Mutating an antibody Fv against HypC

The target is the bacterial hydrogenase maturation factor HypC.

Target sequence: MCLAIPGQVLDIEGDDPLTRTGRVSFAGIVKRANLAYTPEARTGDYVLVHAGFALTVLDEQEALKTLAYLAEYEPEDLN

Starting Fv, numbered sequentially along each chain: VH: QITLKESGPTLVKPTQTLTLTCTFSGFSLSADDVSVSWIRQPPGKALEWLASIYSNDVKTYNPSLKSRLTVTKDTSKNQVVLTMTNMDPVDTATYYCARDERNGFDYWGQGTLVTVSS VL: DIQMTQSPSSLSTSVGDRVTITCRASQDIDYWLAWYQQKPGKAPKLLIYDATKLQSGVASRFSGSGSGTDFTFTISSLQPEDVATYFCQQDDMEPYTFGQGTKLEIK

Here is the predicted structure of the unmutated complex.
């Protein structure tokens, strides 16, 4: 259903556009993602990830709104 | 010169809360691109990751233990603190703190054995 | 959770022999795999990261290969000081998980 959970870029390794990678936090779970398709992504940015690739850098306010909305669906995360 | 060292009690009774402190030097958890993690190893068994805390204060926990774990940091003291509630004899293990700079856990403390027993 | 399965669980071989240890992930972890050496009473030591990259200060006889789900760790010529337990760790997704280890002995 929802592949669109925003993830926050925690760190980035590499300057080469084809090999840039980062660790991305998705609601408290960190996973590696390839950043080659989002060369503008920076630490602290919110991204959408599909099949291991960050495809879109999100507006921060929109990402925070989405995360706040999704937290209402998982009450145990609010405590 | 990067070092980490775990400190805290070595004997804990069942149901008590364990508090361990990792004191480190040679890097700063206020800098980008690093994290400190807690990892334990029961005698003769595989390592188990418990929790991580990142420079930007993001905290992550092993889901199987999340209700029992809290990790915090004090960057002015170069310390990370792990709290683990409701200790049980199965939690007997050597507890390590380790640094992660994206390329695996490259620096580890010496570890501290915590025994949970009446 | 991603399960990491190592083979063999123990291995006894001679100085100068080539040592091969395998690690299988329960799902595709790309190349996000590390290898560690652990001697009794000591913390783990990182040898290999990103499946193939040698950590600084680690002897060149150690190497790693593989991607996806199947990974191999090799010691090209076993030395006496290499007696230890070796284990893999997936570094792709939390919770980070470790293989059960391979105990390496001489003879």
């Amino acid at each position: 259903m929802c592949l669109a959970i925003p993830g926050q870029v925690l760190d980035i390794e590499g300057d080469d556009p084809l090999t840039r990678t980062g660790r991305v936090s998705f609601a408290g779970i960190v996973k590696r993602a390839n950043l080659a398709y989002t060369p503008e992504a920076r630490t602290g940015d919110y991204v959408l990830v599909h099949a291991g690739f960050a495809l879109t850098v999100l507006d921060e306010q929109e990402a925070l709104k989405t995360l706040a909305y999704l937290a209402e669906y998982e009450p145990e995360d609010l405590n | 010169q990067i070092t980490l060292k775990e400190s805290g009690p070595t004997l804990v009774k069942p149901t008590q809360t364990l508090t361990l402190t990792c004191t480190f030097s040679g890097f700063s958890l206020s800098a980008d691109d690093v994290s400190v993690s807690w990892i334990r190893q029961p005698p003769g068994k595989a390592l188990e990751w418990l929790a991580s805390i990142y420079s930007n204060d993001v905290k992550t926990y092993n889901p199987s233990l999340k209700s029992r774990l809290t990790v915090t940091k004090d960057t002015s003291k170069n310390q990370v603190v792990l709290t683990m509630t409701n200790m049980d004899p199965v939690d007997t293990a050597t507890y390590y703190c380790a640094r992660d700079e994206r390329n695996g856990f490259d620096y580890w403390g010496q570890g501290t054995l915590v025994t949970v027993s009446s | 959770d991603i399960q990491m399965t190592q083979s063999p669980s123990s291995l006894s071989t001679s100085v100068g022999d080539r040592v091969t240890i395998t690690c299988r992930a329960s799902q595709d972890i790309d190349y996000w795999l590390a290898w560690y050496q652990q001697k009794p009473g000591k913390a783990p030591k990182l040898l290999i990261y990103d499946a193939t990259k040698l950590q600084s200060g680690v002897a060149s006889r150690f190497s790693g290969s593989g991607s996806g789900t199947d990974f191999t760790f090799t010691i090209s010529s076993l030395q006496p000081e290499d007696v230890a337990t070796y284990f893999c760790q997936q570094d792709d997704m939390e919770p980070y998980t470790f293989g059960q280890g391979t105990k390496l002995e001489i003879k």

All structures and binding changes described here are computed predictions, and none has been checked by experiment.

The first mutant carries light-chain D91G in CDR-L3, where the aspartate forms a salt bridge with target R32 and its backbone hydrogen-bonds to the same residue. Predicted binding is about the same as for the starting design, which remains the parent, the design a mutant must beat to be carried forward. Glycine loses the salt bridge but keeps the backbone bond, and several other contacts shift. Either the salt bridge adds little or those shifts compensate for it.

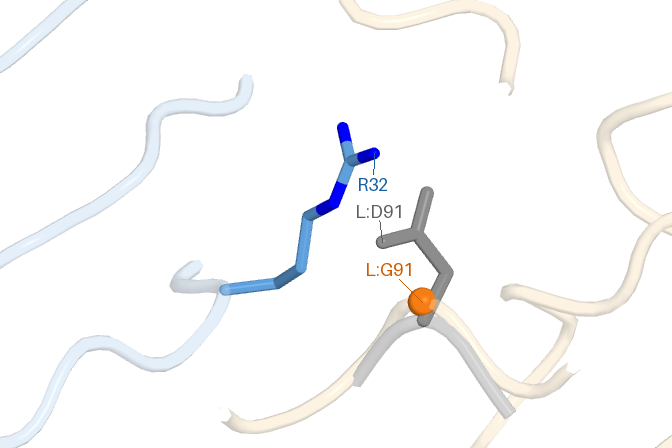
Light-chain D91G beside target R32, with the old side chain in gray, the new residue in orange and the target in blue. Each close-up shows one of several predicted models, with close polar atoms joined by dashes; the text follows the consensus of the predictions, so the two can differ.

The next mutant combines heavy-chain Y54I and N56W in CDR-H2 with light-chain W32D in CDR-L1. The tyrosine rests on target L10 and V30, the asparagine grazes target Q8 and L10, and the original tryptophan lies against target T21 and R32. This mutant is expected to be a much weaker binder, and it cannot be placed reliably on HypC. Losing two aromatic contact surfaces is a plausible cause, but the three mutations cannot be judged separately.

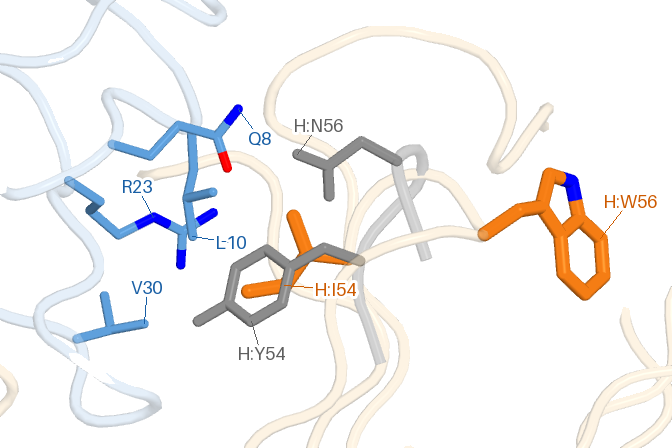
Heavy-chain Y54I and N56W, overlaid on the parent's pose, with target Q8, L10, R23 and V30.

Heavy-chain T60S removes a methyl group from a CDR-H2 threonine that sits against target G28. The modelled interface improves, and this mutant becomes the parent. Serine only brushes that loop glycine and gains no new partner, so the contacts do not explain the benefit.

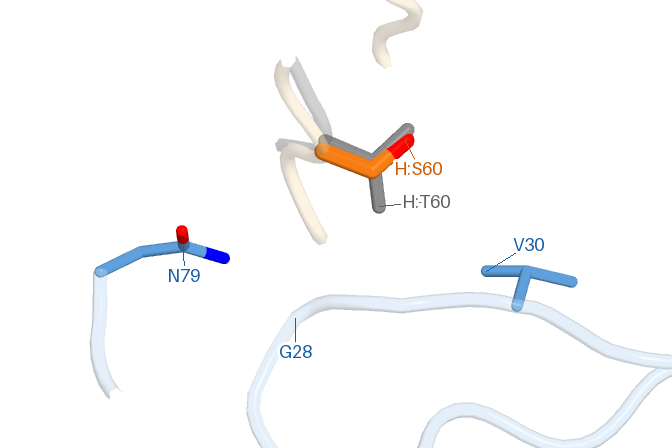
Heavy-chain T60S with target G28, V30 and N79.

In CDR-H1, heavy-chain D32G replaces an aspartate in marginal contact with target L10 and D11. Predicted binding is essentially unchanged, and the aspartate stays. Glycine makes no lasting contact with HypC, suggesting that this peripheral side chain contributes little in this parent.

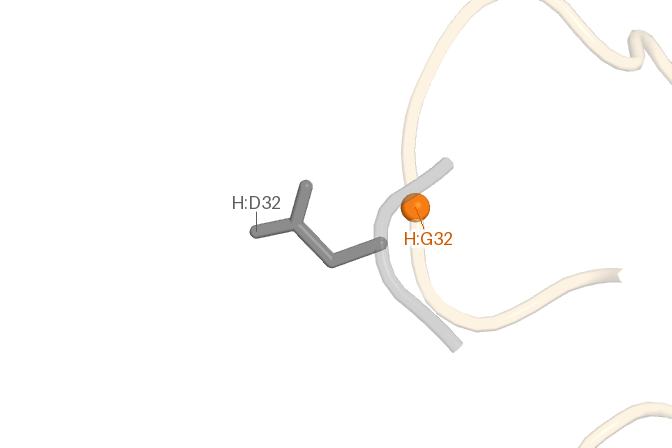
Heavy-chain D32G, with no target residue near enough to be drawn.

Heavy-chain R102N alters CDR-H3. The arginine lies against target D11, E13 and R23, forms a salt bridge with that glutamate and hydrogen-bonds to the backbone of target I12, while its own backbone bonds to target R32. The mutation is predicted to impair binding and is dropped. Asparagine keeps the backbone bond and adds hydrogen bonds to target D11 and R32, but gives up the salt bridge and its contacts with target I12 and R23. Elsewhere, heavy-chain D33 picks up a bond to the target I12 backbone, and light-chain D50 now lies near the like-charged target E13. In this parent, a short neutral side chain seems a poorer match for the acidic patch than a long positive one.

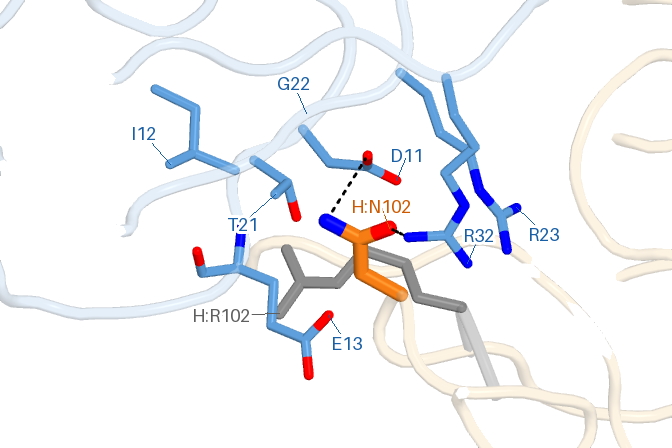
Heavy-chain R102N among target D11, I12, E13, T21, G22, R23 and R32.

Heavy-chain R102K exchanges the same arginine, with the same contacts, for lysine. Predicted binding holds level, so the parent stands. Lysine retains the contact with target D11 and the bonds to target I12 and R32. The salt bridge is again absent, and light-chain D50 again approaches target E13, so neither feature alone is likely to explain the asparagine result. Length or overall charge may count for more.

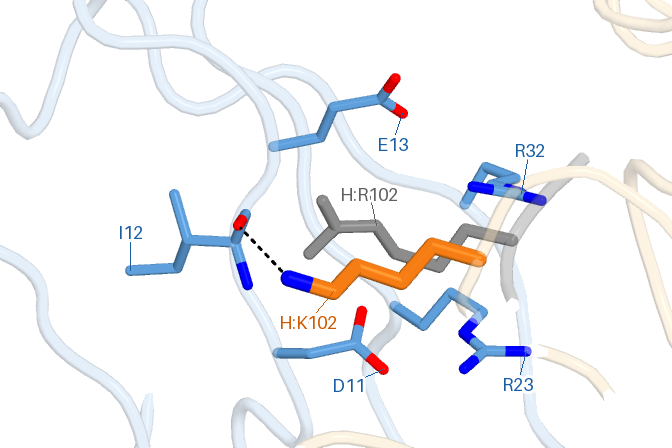
Heavy-chain R102K with target D11, I12, E13, R23 and R32.

Light-chain E94T changes a CDR-L3 glutamate that nestles against target V30 and hydrogen-bonds to its backbone through both main chain and side chain. Predicted binding is stronger, and the mutant is the new parent. Threonine preserves these interactions, while heavy-chain S60 gains a hydrogen bond to the backbone of target G28 and heavy-chain R102 loses contact with target R23. A compact hydroxyl side chain may fit the target strand better than a long acid, allowing the nearby serine to engage.

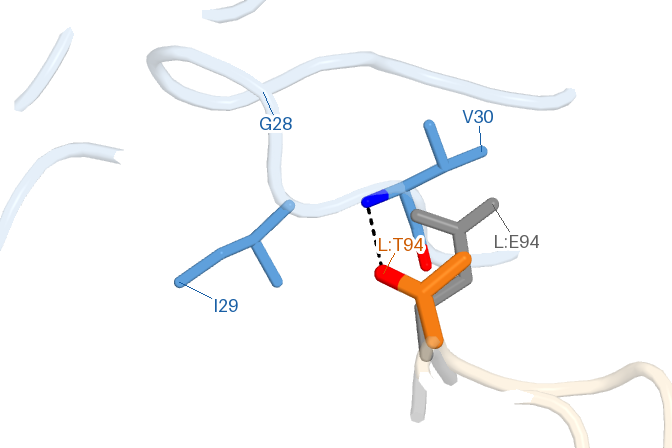
Light-chain E94T alongside target G28, I29 and V30.

Heavy-chain R102N is now made in this parent, where the arginine only lies against target D11 and E13 and bonds through its backbone to target R32. This time there is no appreciable change in predicted binding, and the parent is retained. Asparagine again hydrogen-bonds to target D11 and R32 and keeps the backbone bond. The arginine probably has less to lose here, which illustrates how a mutation's effect can depend on its background.

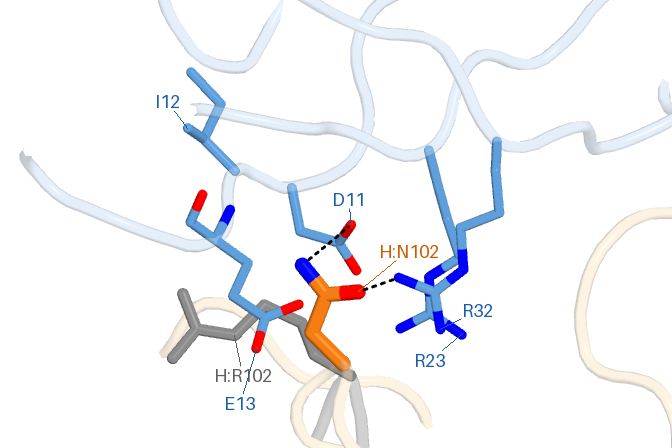
Heavy-chain R102N with target D11, I12, E13, R23 and R32.

Another mutant joins heavy-chain D32S and D33S to light-chain T94L. The two aspartates touch target T43 and D11, respectively, and the threonine bonds to the backbone of target V30. Predicted binding is far weaker, with no dependable model of the complex, and the set is discarded. Leucine cannot make threonine's side-chain hydrogen bond, although the two serines may share responsibility.

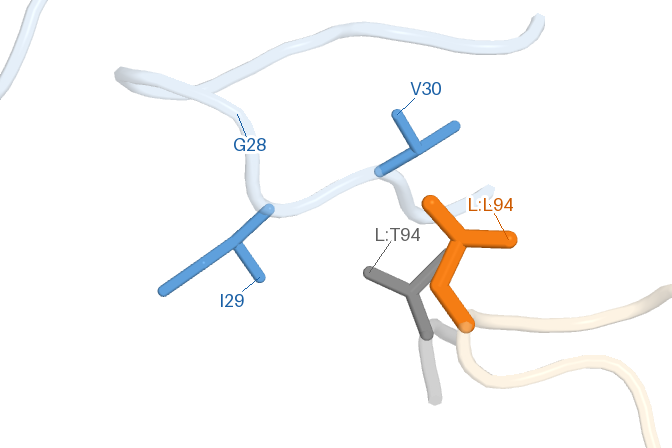
Light-chain T94L with target G28, I29 and V30.

Light-chain T94F changes only that threonine, putting an aromatic ring in place of the side chain bonded to target V30. It is predicted to impair binding severely, and threonine is kept. Again no convincing bound arrangement emerges. Since glutamate and threonine are both accommodated, the site probably needs a hydrogen-bonding side chain, lacks room for a bulky hydrophobe, or both.

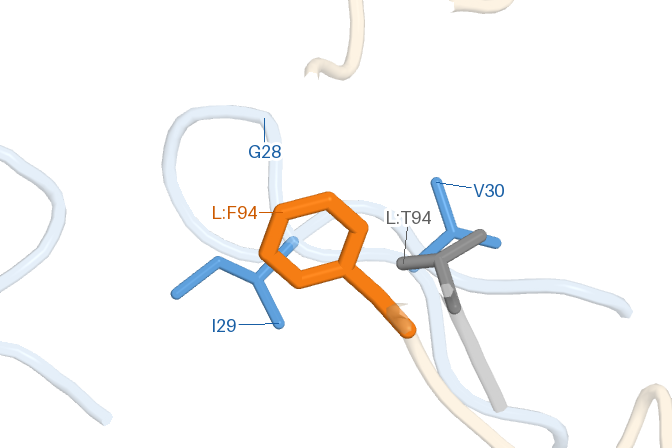
Light-chain T94F with target G28, I29 and V30.

Heavy-chain Y61F takes the hydroxyl from a CDR-H2 tyrosine that has no persistent contact with HypC. The mutant is expected to bind about as well as the parent and is not adopted. Phenylalanine merely skims target G28 and N79, consistent with a position outside the core of the interface.

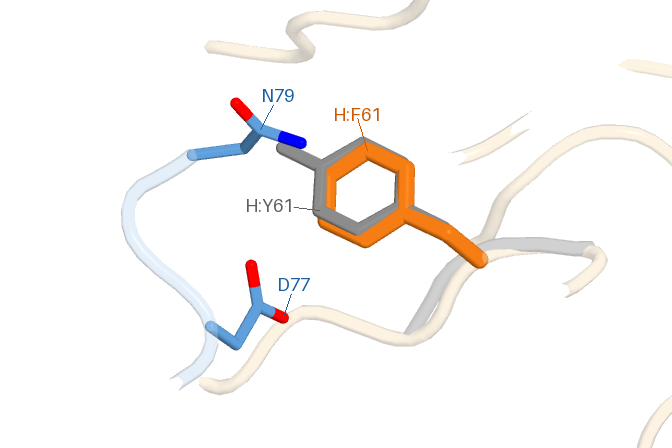
Heavy-chain Y61F near target D77 and N79.

Heavy-chain D33G in CDR-H1 is next combined with heavy-chain R102G and N103K in CDR-H3. The aspartate contacts target D11, the arginine touches target D11 and E13 and bonds through its backbone to target R32, and the asparagine just reaches target E13. The triple mutant is expected to be a stronger binder and takes over as parent. The backbone of heavy-chain G33 now hydrogen-bonds to target R23 and to the backbone of target L10. Heavy-chain G102 keeps the bond to target R32, and heavy-chain K103 only grazes target E13. Glycine at heavy-chain position 33 may permit a closer approach while removing an acid from beside an acid, and the lysine may replace the arginine's charge. No mutation here is tested alone, so the credit belongs to the set.

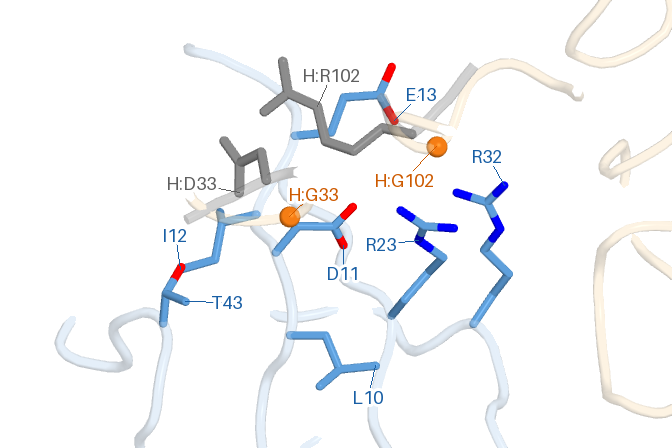
Heavy-chain R102G and D33G with target L10, D11, I12, E13, R23, R32 and T43.

Light-chain W32Y substitutes a smaller aromatic ring for the tryptophan covering target T21 and R32. Predicted binding is little altered, and tryptophan remains. Tyrosine loses touch with target T21 but still lies against target R32, which suggests that the arginine is the ring's more important partner.

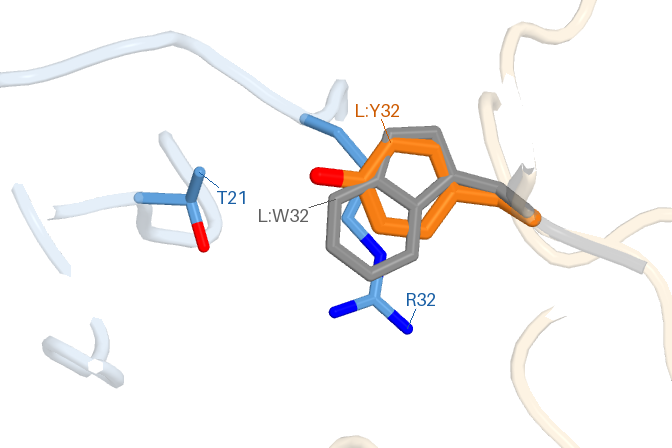
Light-chain W32Y with target T21 and R32.

In CDR-L2, light-chain D50N neutralizes the aspartate that sits near the negative charge of target E13. The modelled interface neither improves nor deteriorates, leaving the parent in place. Asparagine has no stable target contact, and the repulsion it removes is presumably mild.

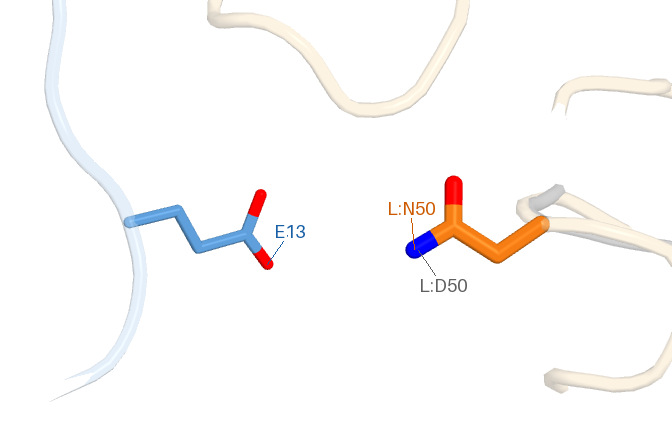
Light-chain D50N near target E13.

Light-chain W32Q puts a flexible amide in place of the tryptophan on target T21 and R32. The modelled interface deteriorates sharply, and the mutation is rejected. Glutamine touches and hydrogen-bonds to target R32, but heavy-chain G33 loses its bond to target R23 and heavy-chain Y54 loses contact with target V30. Given that tyrosine is tolerated, the likely requirement is an aromatic face, which can stack against arginine and may steady the whole Fv on the target.

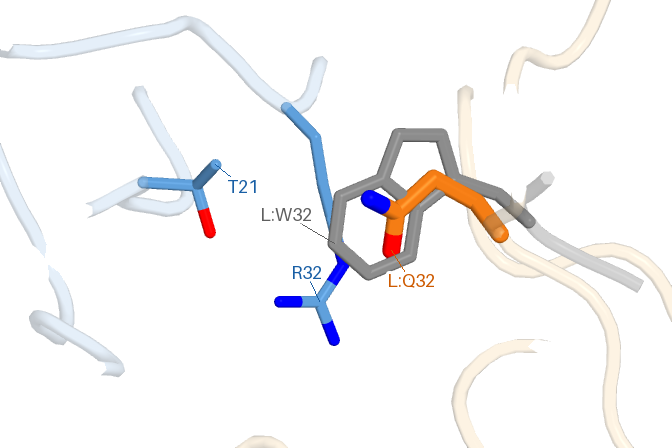
Light-chain W32Q with target T21 and R32.

Heavy-chain Y54R introduces a positive charge where tyrosine covers target L10 and V30. Predicted binding is weaker, so tyrosine stays. Arginine still contacts target L10 and forms a salt bridge with target D11, but it leaves target V30 and comes close to the positive target R23. Heavy-chain D32, G33 and S60 also lose their respective interactions with target T43, R23 and G28. The new ion pair apparently cannot repay the repulsion and the lost contacts.

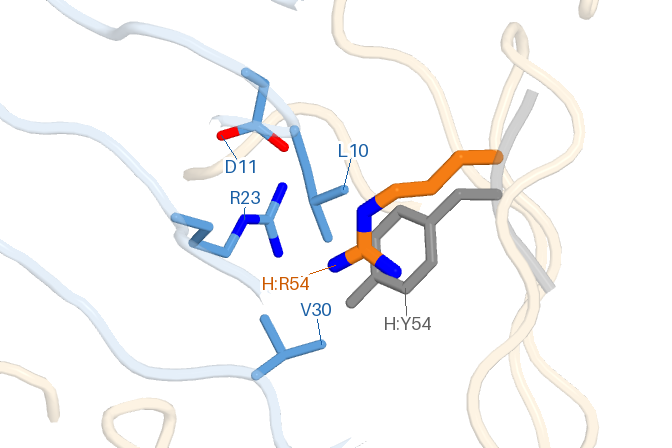
Heavy-chain Y54R with target L10, D11, R23 and V30.

Heavy-chain E101T replaces a CDR-H3 glutamate that lightly touches target D11 and R23. It is predicted to leave binding much as it is and is not carried forward. Threonine makes the same glancing contacts, so the charge here seems unimportant.

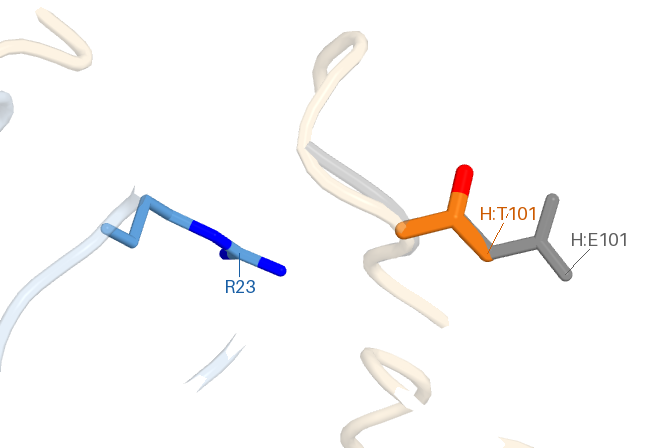
Heavy-chain E101T near target R23.

The best design overall carries heavy-chain D33G, T60S, R102G and N103K together with light-chain E94T. It is expected to be a much stronger binder than the starting Fv, and its interface is modelled with confidence.

Final Fv: VH: QITLKESGPTLVKPTQTLTLTCTFSGFSLSADGVSVSWIRQPPGKALEWLASIYSNDVKSYNPSLKSRLTVTKDTSKNQVVLTMTNMDPVDTATYYCARDEGKGFDYWGQGTLVTVSS VL: DIQMTQSPSSLSTSVGDRVTITCRASQDIDYWLAWYQQKPGKAPKLLIYDATKLQSGVASRFSGSGSGTDFTFTISSLQPEDVATYFCQQDDMTPYTFGQGTKLEIK

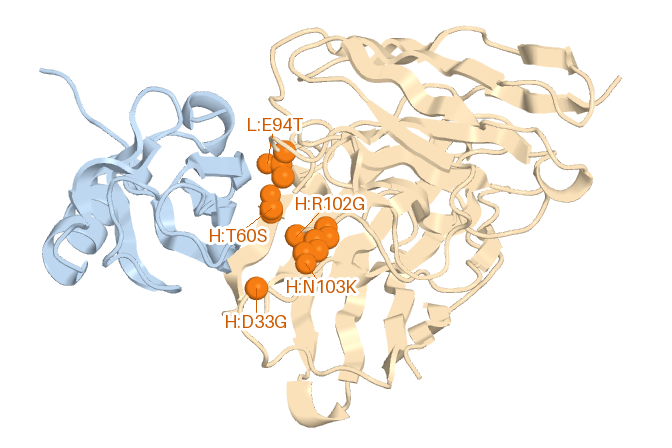
The whole final complex, with HypC in pale blue, the Fv in pale orange and the side chains that differ from the start as orange spheres.

The predictions favor a binder that hydrogen-bonds to HypC's exposed backbone, largely through small residues. Light-chain D92 and T94 pair with the main chain of target R32 and V30, heavy-chain G33 pairs with that of target L10, and heavy-chain S60 reaches that of target G28. They also favor two aromatic supports: tryptophan or tyrosine at light-chain position 32 against target R32, and tyrosine at heavy-chain position 54 over target L10 and V30. Heavy-chain D100 and light-chain D92 supply acidic partners for target R23 and K31, while heavy-chain V58 and light-chain M93 add packing, although none of these side chains is tested. At heavy-chain position 102 the backbone bond persists with every residue tried, and glycine serves in the company of heavy-chain G33 and K103.

The changes to avoid, by these predictions, are a bulky hydrophobe at light-chain position 94, a nonaromatic polar residue at light-chain position 32, and arginine at heavy-chain position 54. On this surface, an added salt bridge or hydrogen bond appears to be a poor trade for aromatic packing and a close backbone fit.